# Side-chain changes in a minibinder against D,D-heptose 1,7-bisphosphate phosphatase

The target is D,D-heptose 1,7-bisphosphate phosphatase from the DPANN group.

Target sequence: MNKAVFLDRDGTINVDTGYLHKKKDFELIPGVIEALAELSKTDFKIIIITSQSGIGRGYFTEEDYYNLTEYMLSLMREKGIKIDGMYFCPHHPEKAVGKYKIVCDCRKPKIGMIECAAAEHDIDLSQSYVIGDKTADIEMGRRAGCKSILVKTGKAGEDDEFDIAPYYVGKTLKEAIEKILIENG

Starting minibinder sequence: MKRPQAFNVQVGVKLRRVEVEREDGRVALTYRDPLTGELKRVEFPEERFAEEVRRVARELRRR

All structures and effects on binding described here are computed, not measured.

## Trial 1: A6L and V20G

Together, A6L and V20G are predicted to be favorable for binding. In the binder's first strand, Ala6 only grazes target Phe88, whereas leucine packs against both Phe88 and Pro90. In the second strand, glycine gives up Val20's marginal contact with target Cys116. Better coverage of a nonpolar patch is a plausible cause, although neighboring contacts also shift and neither change is tested alone. Both are carried forward.

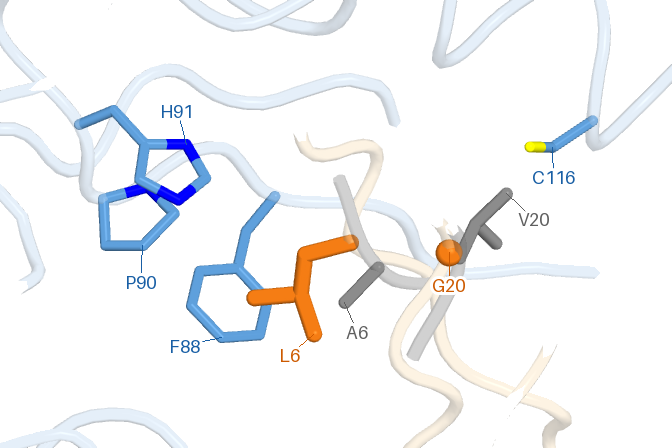
A6L and V20G, with old side chains in gray, new in orange, and target Phe88, Pro90, His91 and Cys116 in blue. These views use one predicted model apiece and draw its polar contacts as dashes; a bond that most other predictions lack is treated as absent in the text.

## Trial 2: Q5F

Under Q5F, predicted affinity for the target goes up sharply. Gln5, in the binder's first strand, lies against target Cys106, Gly112 and Cys116. Phenylalanine keeps the cysteine contacts, while binder Asn8 loses its hydrogen bond to target Tyr66. The gain probably reflects the kind of contact made: an aromatic ring suits sulfur-containing side chains and is easier to withdraw from water than an amide. Phe5 is kept.

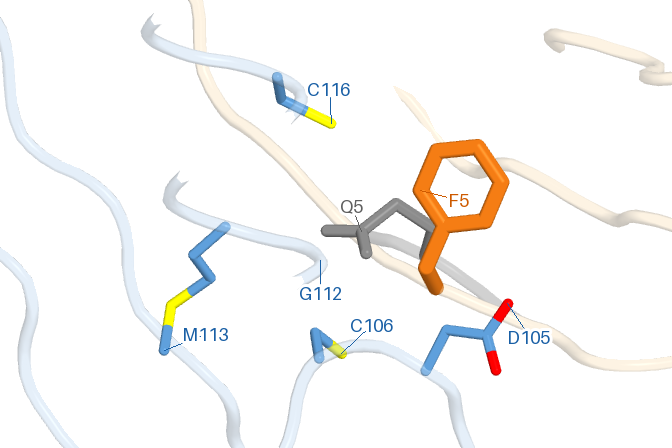
Q5F beside target Cys106, Gly112 and Cys116.

## Trial 3: R54V

For R54V, the computed effect is a decrease in binding. Arg54, on the binder's helix, rests against target Glu120 and hydrogen-bonds to the backbone of Ala119. Valine scarcely reaches either, and its side chain cannot donate a hydrogen bond, which may explain the loss. Arg54 stays.

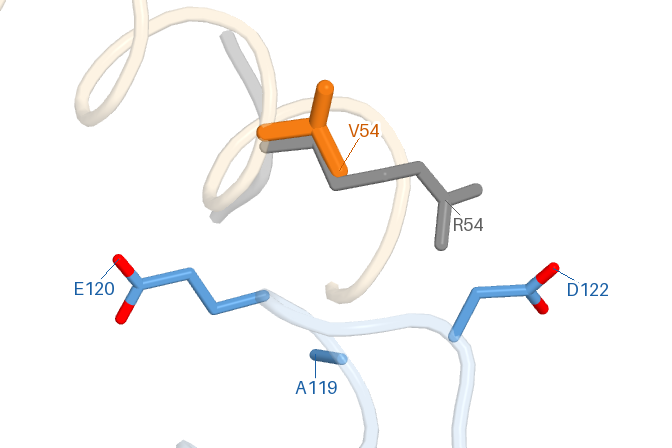
R54V with target Ala119, Glu120 and Asp122.

## Trial 4: L6V and N8Y

The affinity of the variant with L6V and N8Y is estimated to be far lower than that of the best design so far. Valine at binder position 6 touches target His91 in place of Phe88 and Pro90. Further along the strand, tyrosine keeps Asn8's contact with target Phe88 and adds Tyr66. Uncovering the nonpolar patch could be costly, as could fitting in a bulky ring. Neither change is kept.

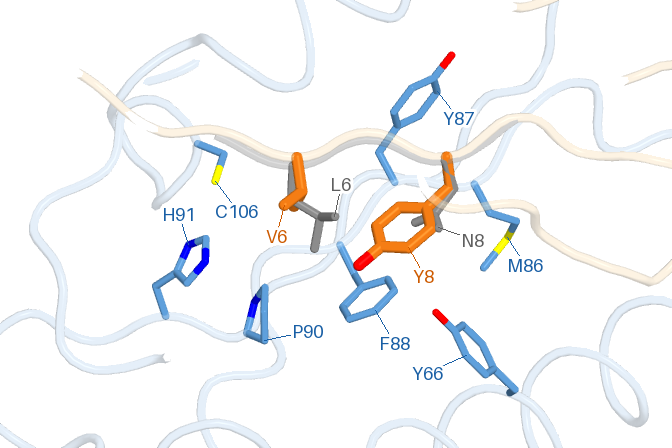
L6V and N8Y among target Tyr66, Phe88, Pro90 and His91.

## Trial 5: P4N and R22H

P4N with R22H is predicted to be strongly unfavorable for binding. Pro4, in the binder's first strand, contacts target Ile102, Val103 and Cys104. Asparagine retains only Ile102 of these, though the backbone hydrogen bond to target Asp105 survives. In the second strand, Arg22 forms salt bridges with target Asp105 and Glu115, while the shorter, mostly neutral histidine finds no stable partner. Lost packing and lost charge pairing may both contribute, and the pair is discarded.

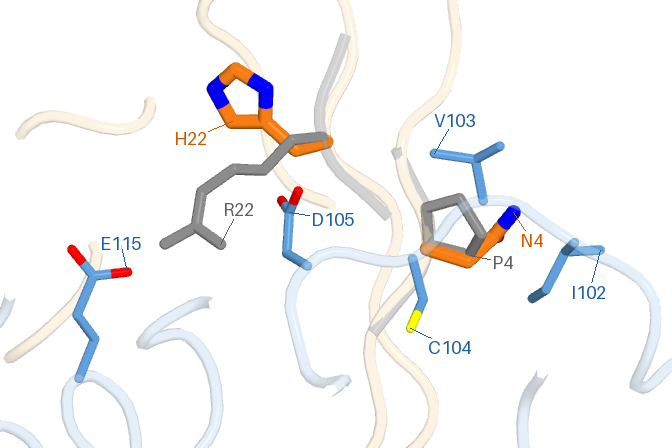
P4N and R22H with target Ile102, Val103, Cys104, Asp105 and Glu115.

## Trial 6: F7L and F49D

Under F7L and F49D, modelled affinity goes down steeply. Beforehand, Phe7 in the binder's first strand meets target Tyr87 and Cys116, and Phe49 in its helix meets target Cys116 and Ala119. The variant cannot be placed reliably on the target, so its contacts are unknown. Removing both rings and introducing a charge plausibly disrupts a shared hydrophobic cluster. Both phenylalanines stay.

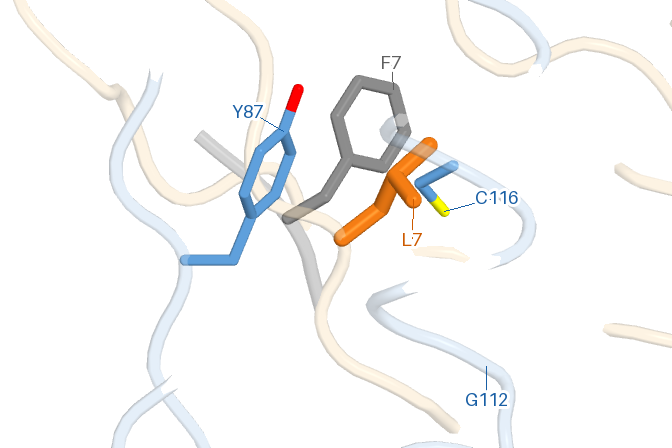
F7L, with the variant laid onto the earlier design's pose, near target Tyr87, Gly112 and Cys116.

## Trial 7: F5R

The predicted result of F5R is a large decrease in binding. Binder position 5 leaves target Cys106 and Cys116 to form a salt bridge with Asp105. Other packing is lost too, including that of binder Leu6 against target Phe88. Alongside the glutamine comparison, this suggests that nonpolar contact with the cysteines is worth more here than a new charge pair. Phe5 remains.

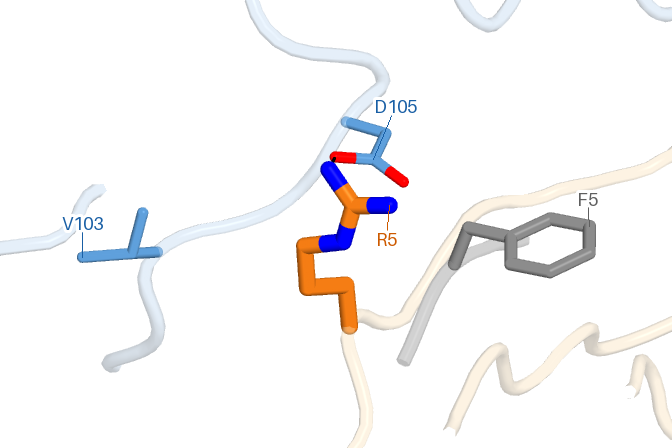
F5R, with the old binder laid onto the new pose, near target Val103 and Asp105.

## Trial 8: N8Q and V13L

With N8Q and V13L, affinity is estimated to be higher than that of the best design so far. Binder Asn8 touches target Phe88; the longer glutamine also reaches Tyr87 and hydrogen-bonds to the Phe88 backbone. In the loop between the binder's strands, Val13 contacts Glu70 and Leu73 of a target helix, and leucine extends this to Ser74 and Arg77. Each change adds reach while preserving chemical character, so either could account for the gain. Both are carried forward.

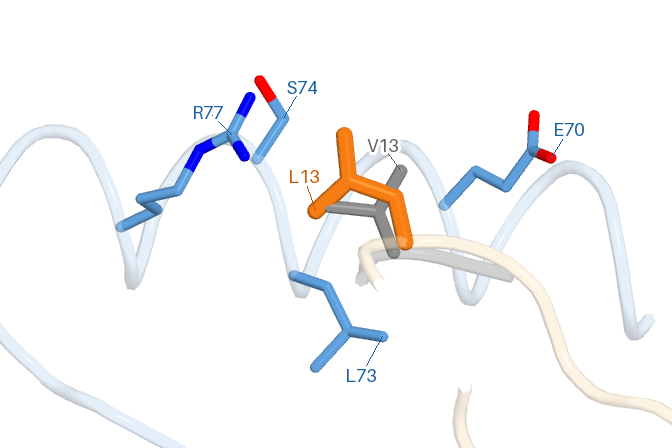
V13L against target Glu70, Leu73, Ser74 and Arg77.

## Trial 9: K14Y

K14Y is expected to be roughly neutral for binding. Lys14, in the binder's second strand, lies against target Glu70 and forms a salt bridge with it. Tyrosine preserves the packing and substitutes a hydrogen bond, apparently an even exchange. The design keeps Lys14.

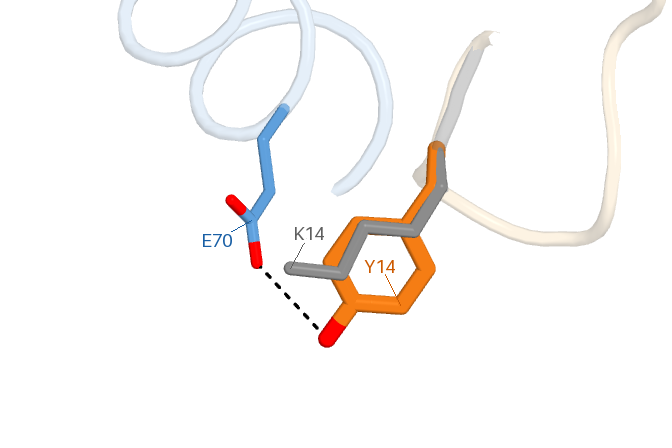
K14Y beside target Glu70.

## Trial 10: Q10L

Under Q10L, predicted affinity holds about steady. Gln10, in the binder's first strand, hydrogen-bonds to the target backbone at Ile83, Gly85 and Met86. Leucine forfeits those bonds and nestles against Ile83 and Gly85. Because an amide must give up bonds to water to make bonds in an interface, nonpolar packing may serve about as well here. Gln10 is retained.

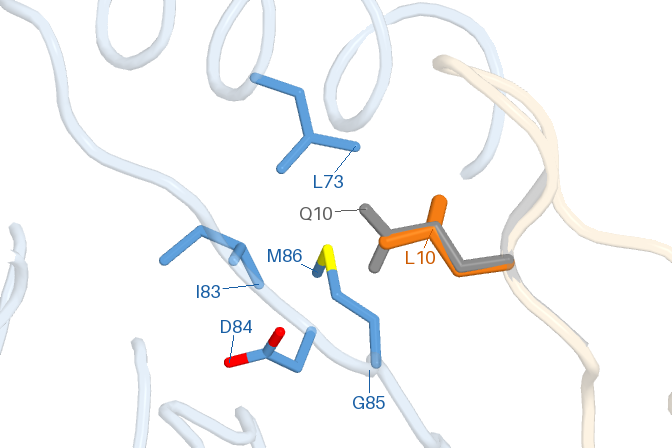
Q10L with target Leu73, Ile83, Gly85 and Met86.

## Trial 11: L6K and L15P

For L6K with L15P, the computed effect is a large decrease in binding. Lysine at binder position 6 still contacts target Phe88 and Pro90 and adds a salt bridge to Glu62. In the second strand, Leu15 touches target Tyr66, Thr69 and Met86, but proline reaches only Tyr66. Binder Gln8 also loses its hold on target Phe88. Proline lacks a backbone NH and may distort the strand, though a charge on the nonpolar patch could also hurt. Neither change is adopted.

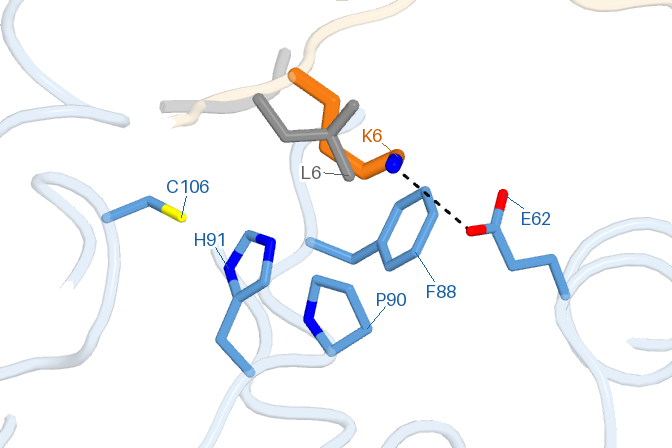
L6K near target Glu62, Phe88 and Pro90.

## Trial 12: Q8L and Q10R

The variant carrying Q8L and Q10R is estimated to bind far more weakly than the best design so far. Leucine at binder position 8 packs against target Met86, Tyr87 and Phe88 but cannot make glutamine's hydrogen bond to the Phe88 backbone. Arginine at binder position 10 touches target Leu73 and keeps the bond to Ile83, losing those to Gly85 and Met86. Since Q10L is tolerated, the lost bond at position 8 or arginine's bulk and charge seem likelier causes. Both glutamines stay.

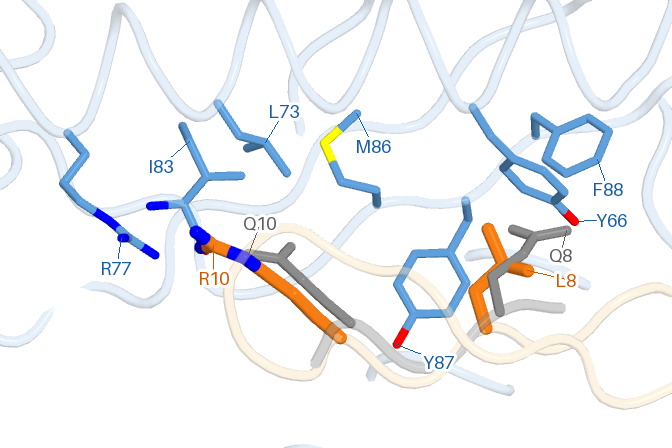
Q8L and Q10R with target Leu73, Ile83, Met86, Tyr87 and Phe88.

## Trial 13: P4A and Q8A

P4A and Q8A together are predicted to be highly unfavorable for binding. Binder Ala4 keeps proline's contact with target Ile102 and the backbone bond to Asp105, but loses Cys104. Binder Ala8 only brushes target Tyr87 and Phe88, and glutamine's hydrogen bond is gone. Either small side chain may leave its site underfilled. The pair is set aside.

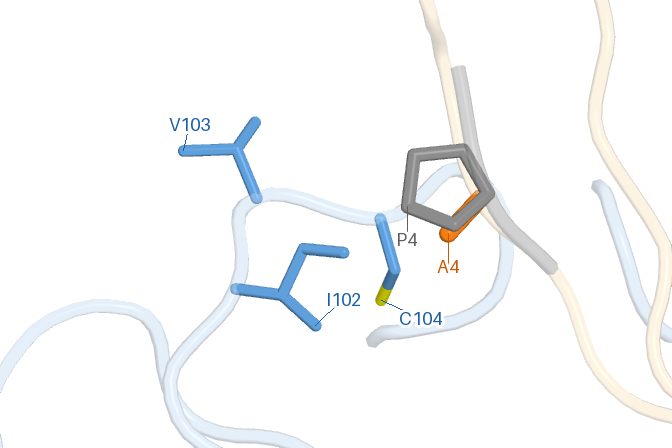
P4A beside target Ile102, Val103 and Cys104.

## Trial 14: P4V and R54Y

Under P4V and R54Y, modelled affinity goes down. Binder Val4 reproduces proline's contacts with target Ile102, Cys104 and Asp105. Binder Tyr54 loses arginine's hydrogen bond to target Ala119 and makes little contact with Glu120. Nearby, binder Phe49 slips off target Cys116, and binder Val53 off target Glu120. The resemblance to R54V points toward position 54, without clearing P4V. Neither is kept.

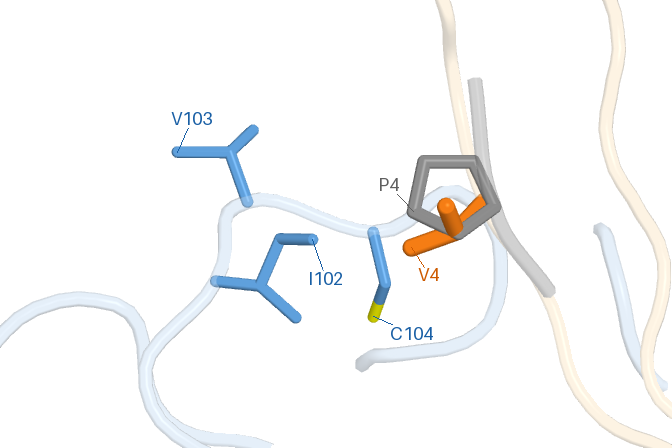
P4V beside target Ile102, Val103 and Cys104.

## Trial 15: V53H

The predicted result of V53H is a decrease in binding. Val53, on the binder's helix, sits against target Ala119 and Glu120; histidine keeps both and adds Cys116. The contacts do not explain the loss, although burying a larger, polar ring may carry a cost. Val53 stays.

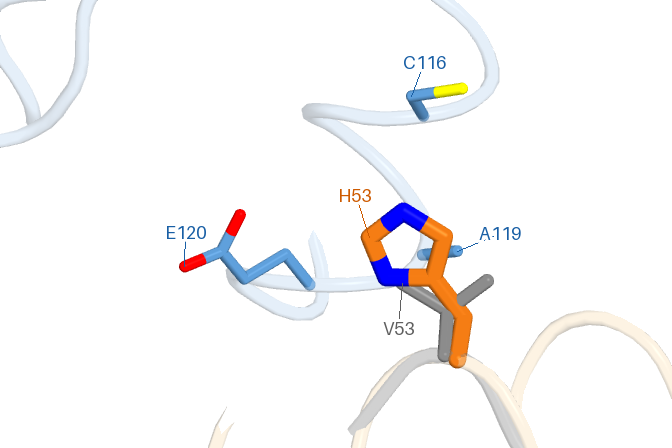
V53H with target Cys116, Ala119 and Glu120.

## What the target wants from a binder

The best design overall comes from trial 8. It carries Q5F, A6L, N8Q, V13L and V20G, has a confidently modelled interface, and is predicted to bind far better than the starting design.

Final sequence: MKRPFLFQVQVGLKLRRVEGEREDGRVALTYRDPLTGELKRVEFPEERFAEEVRRVARELRRR

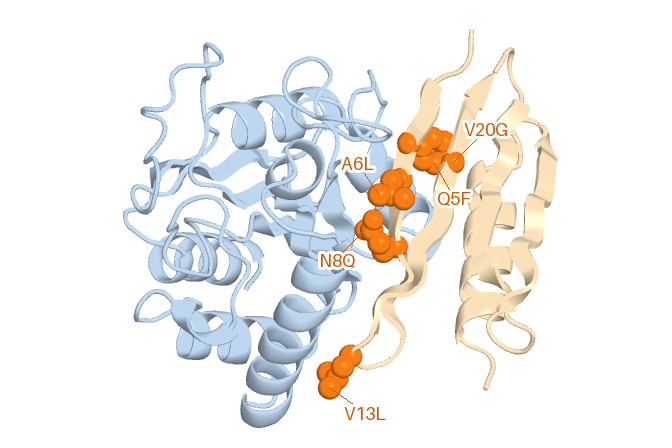
The final complex, with the target in pale blue, the binder in pale orange, and side chains that differ from the start as orange spheres.

The predictions favor a first strand rich in nonpolar side chains. The clearest case is binder Phe5, against target Cys106 and Cys116. Paired changes give less direct support for binder Pro4 against target Ile102 and Cys104, Leu6 over target Phe88 and Pro90, and Phe7, with the helix's Phe49, around target Cys116. With the same caveat, they favor glutamine at position 8 to bond to the target backbone, and leucines at 13 and 15 against the target helix.

Elsewhere in the binder, the predictions favor compact Val53, Arg54 reaching the backbone of target Ala119, and possibly Arg22 pairing with target Asp105 and Glu115. Position 10 accepts glutamine or leucine, and position 14 lysine or tyrosine.

They disfavor arginine at binder position 5, histidine at 53 and valine at 54. Combinations that shorten positions 6 or 8, put proline at 15 or place a charge at 49 also fare poorly. An added contact, even a salt bridge, is no assurance of better predicted binding when existing packing or hydrogen bonds are lost.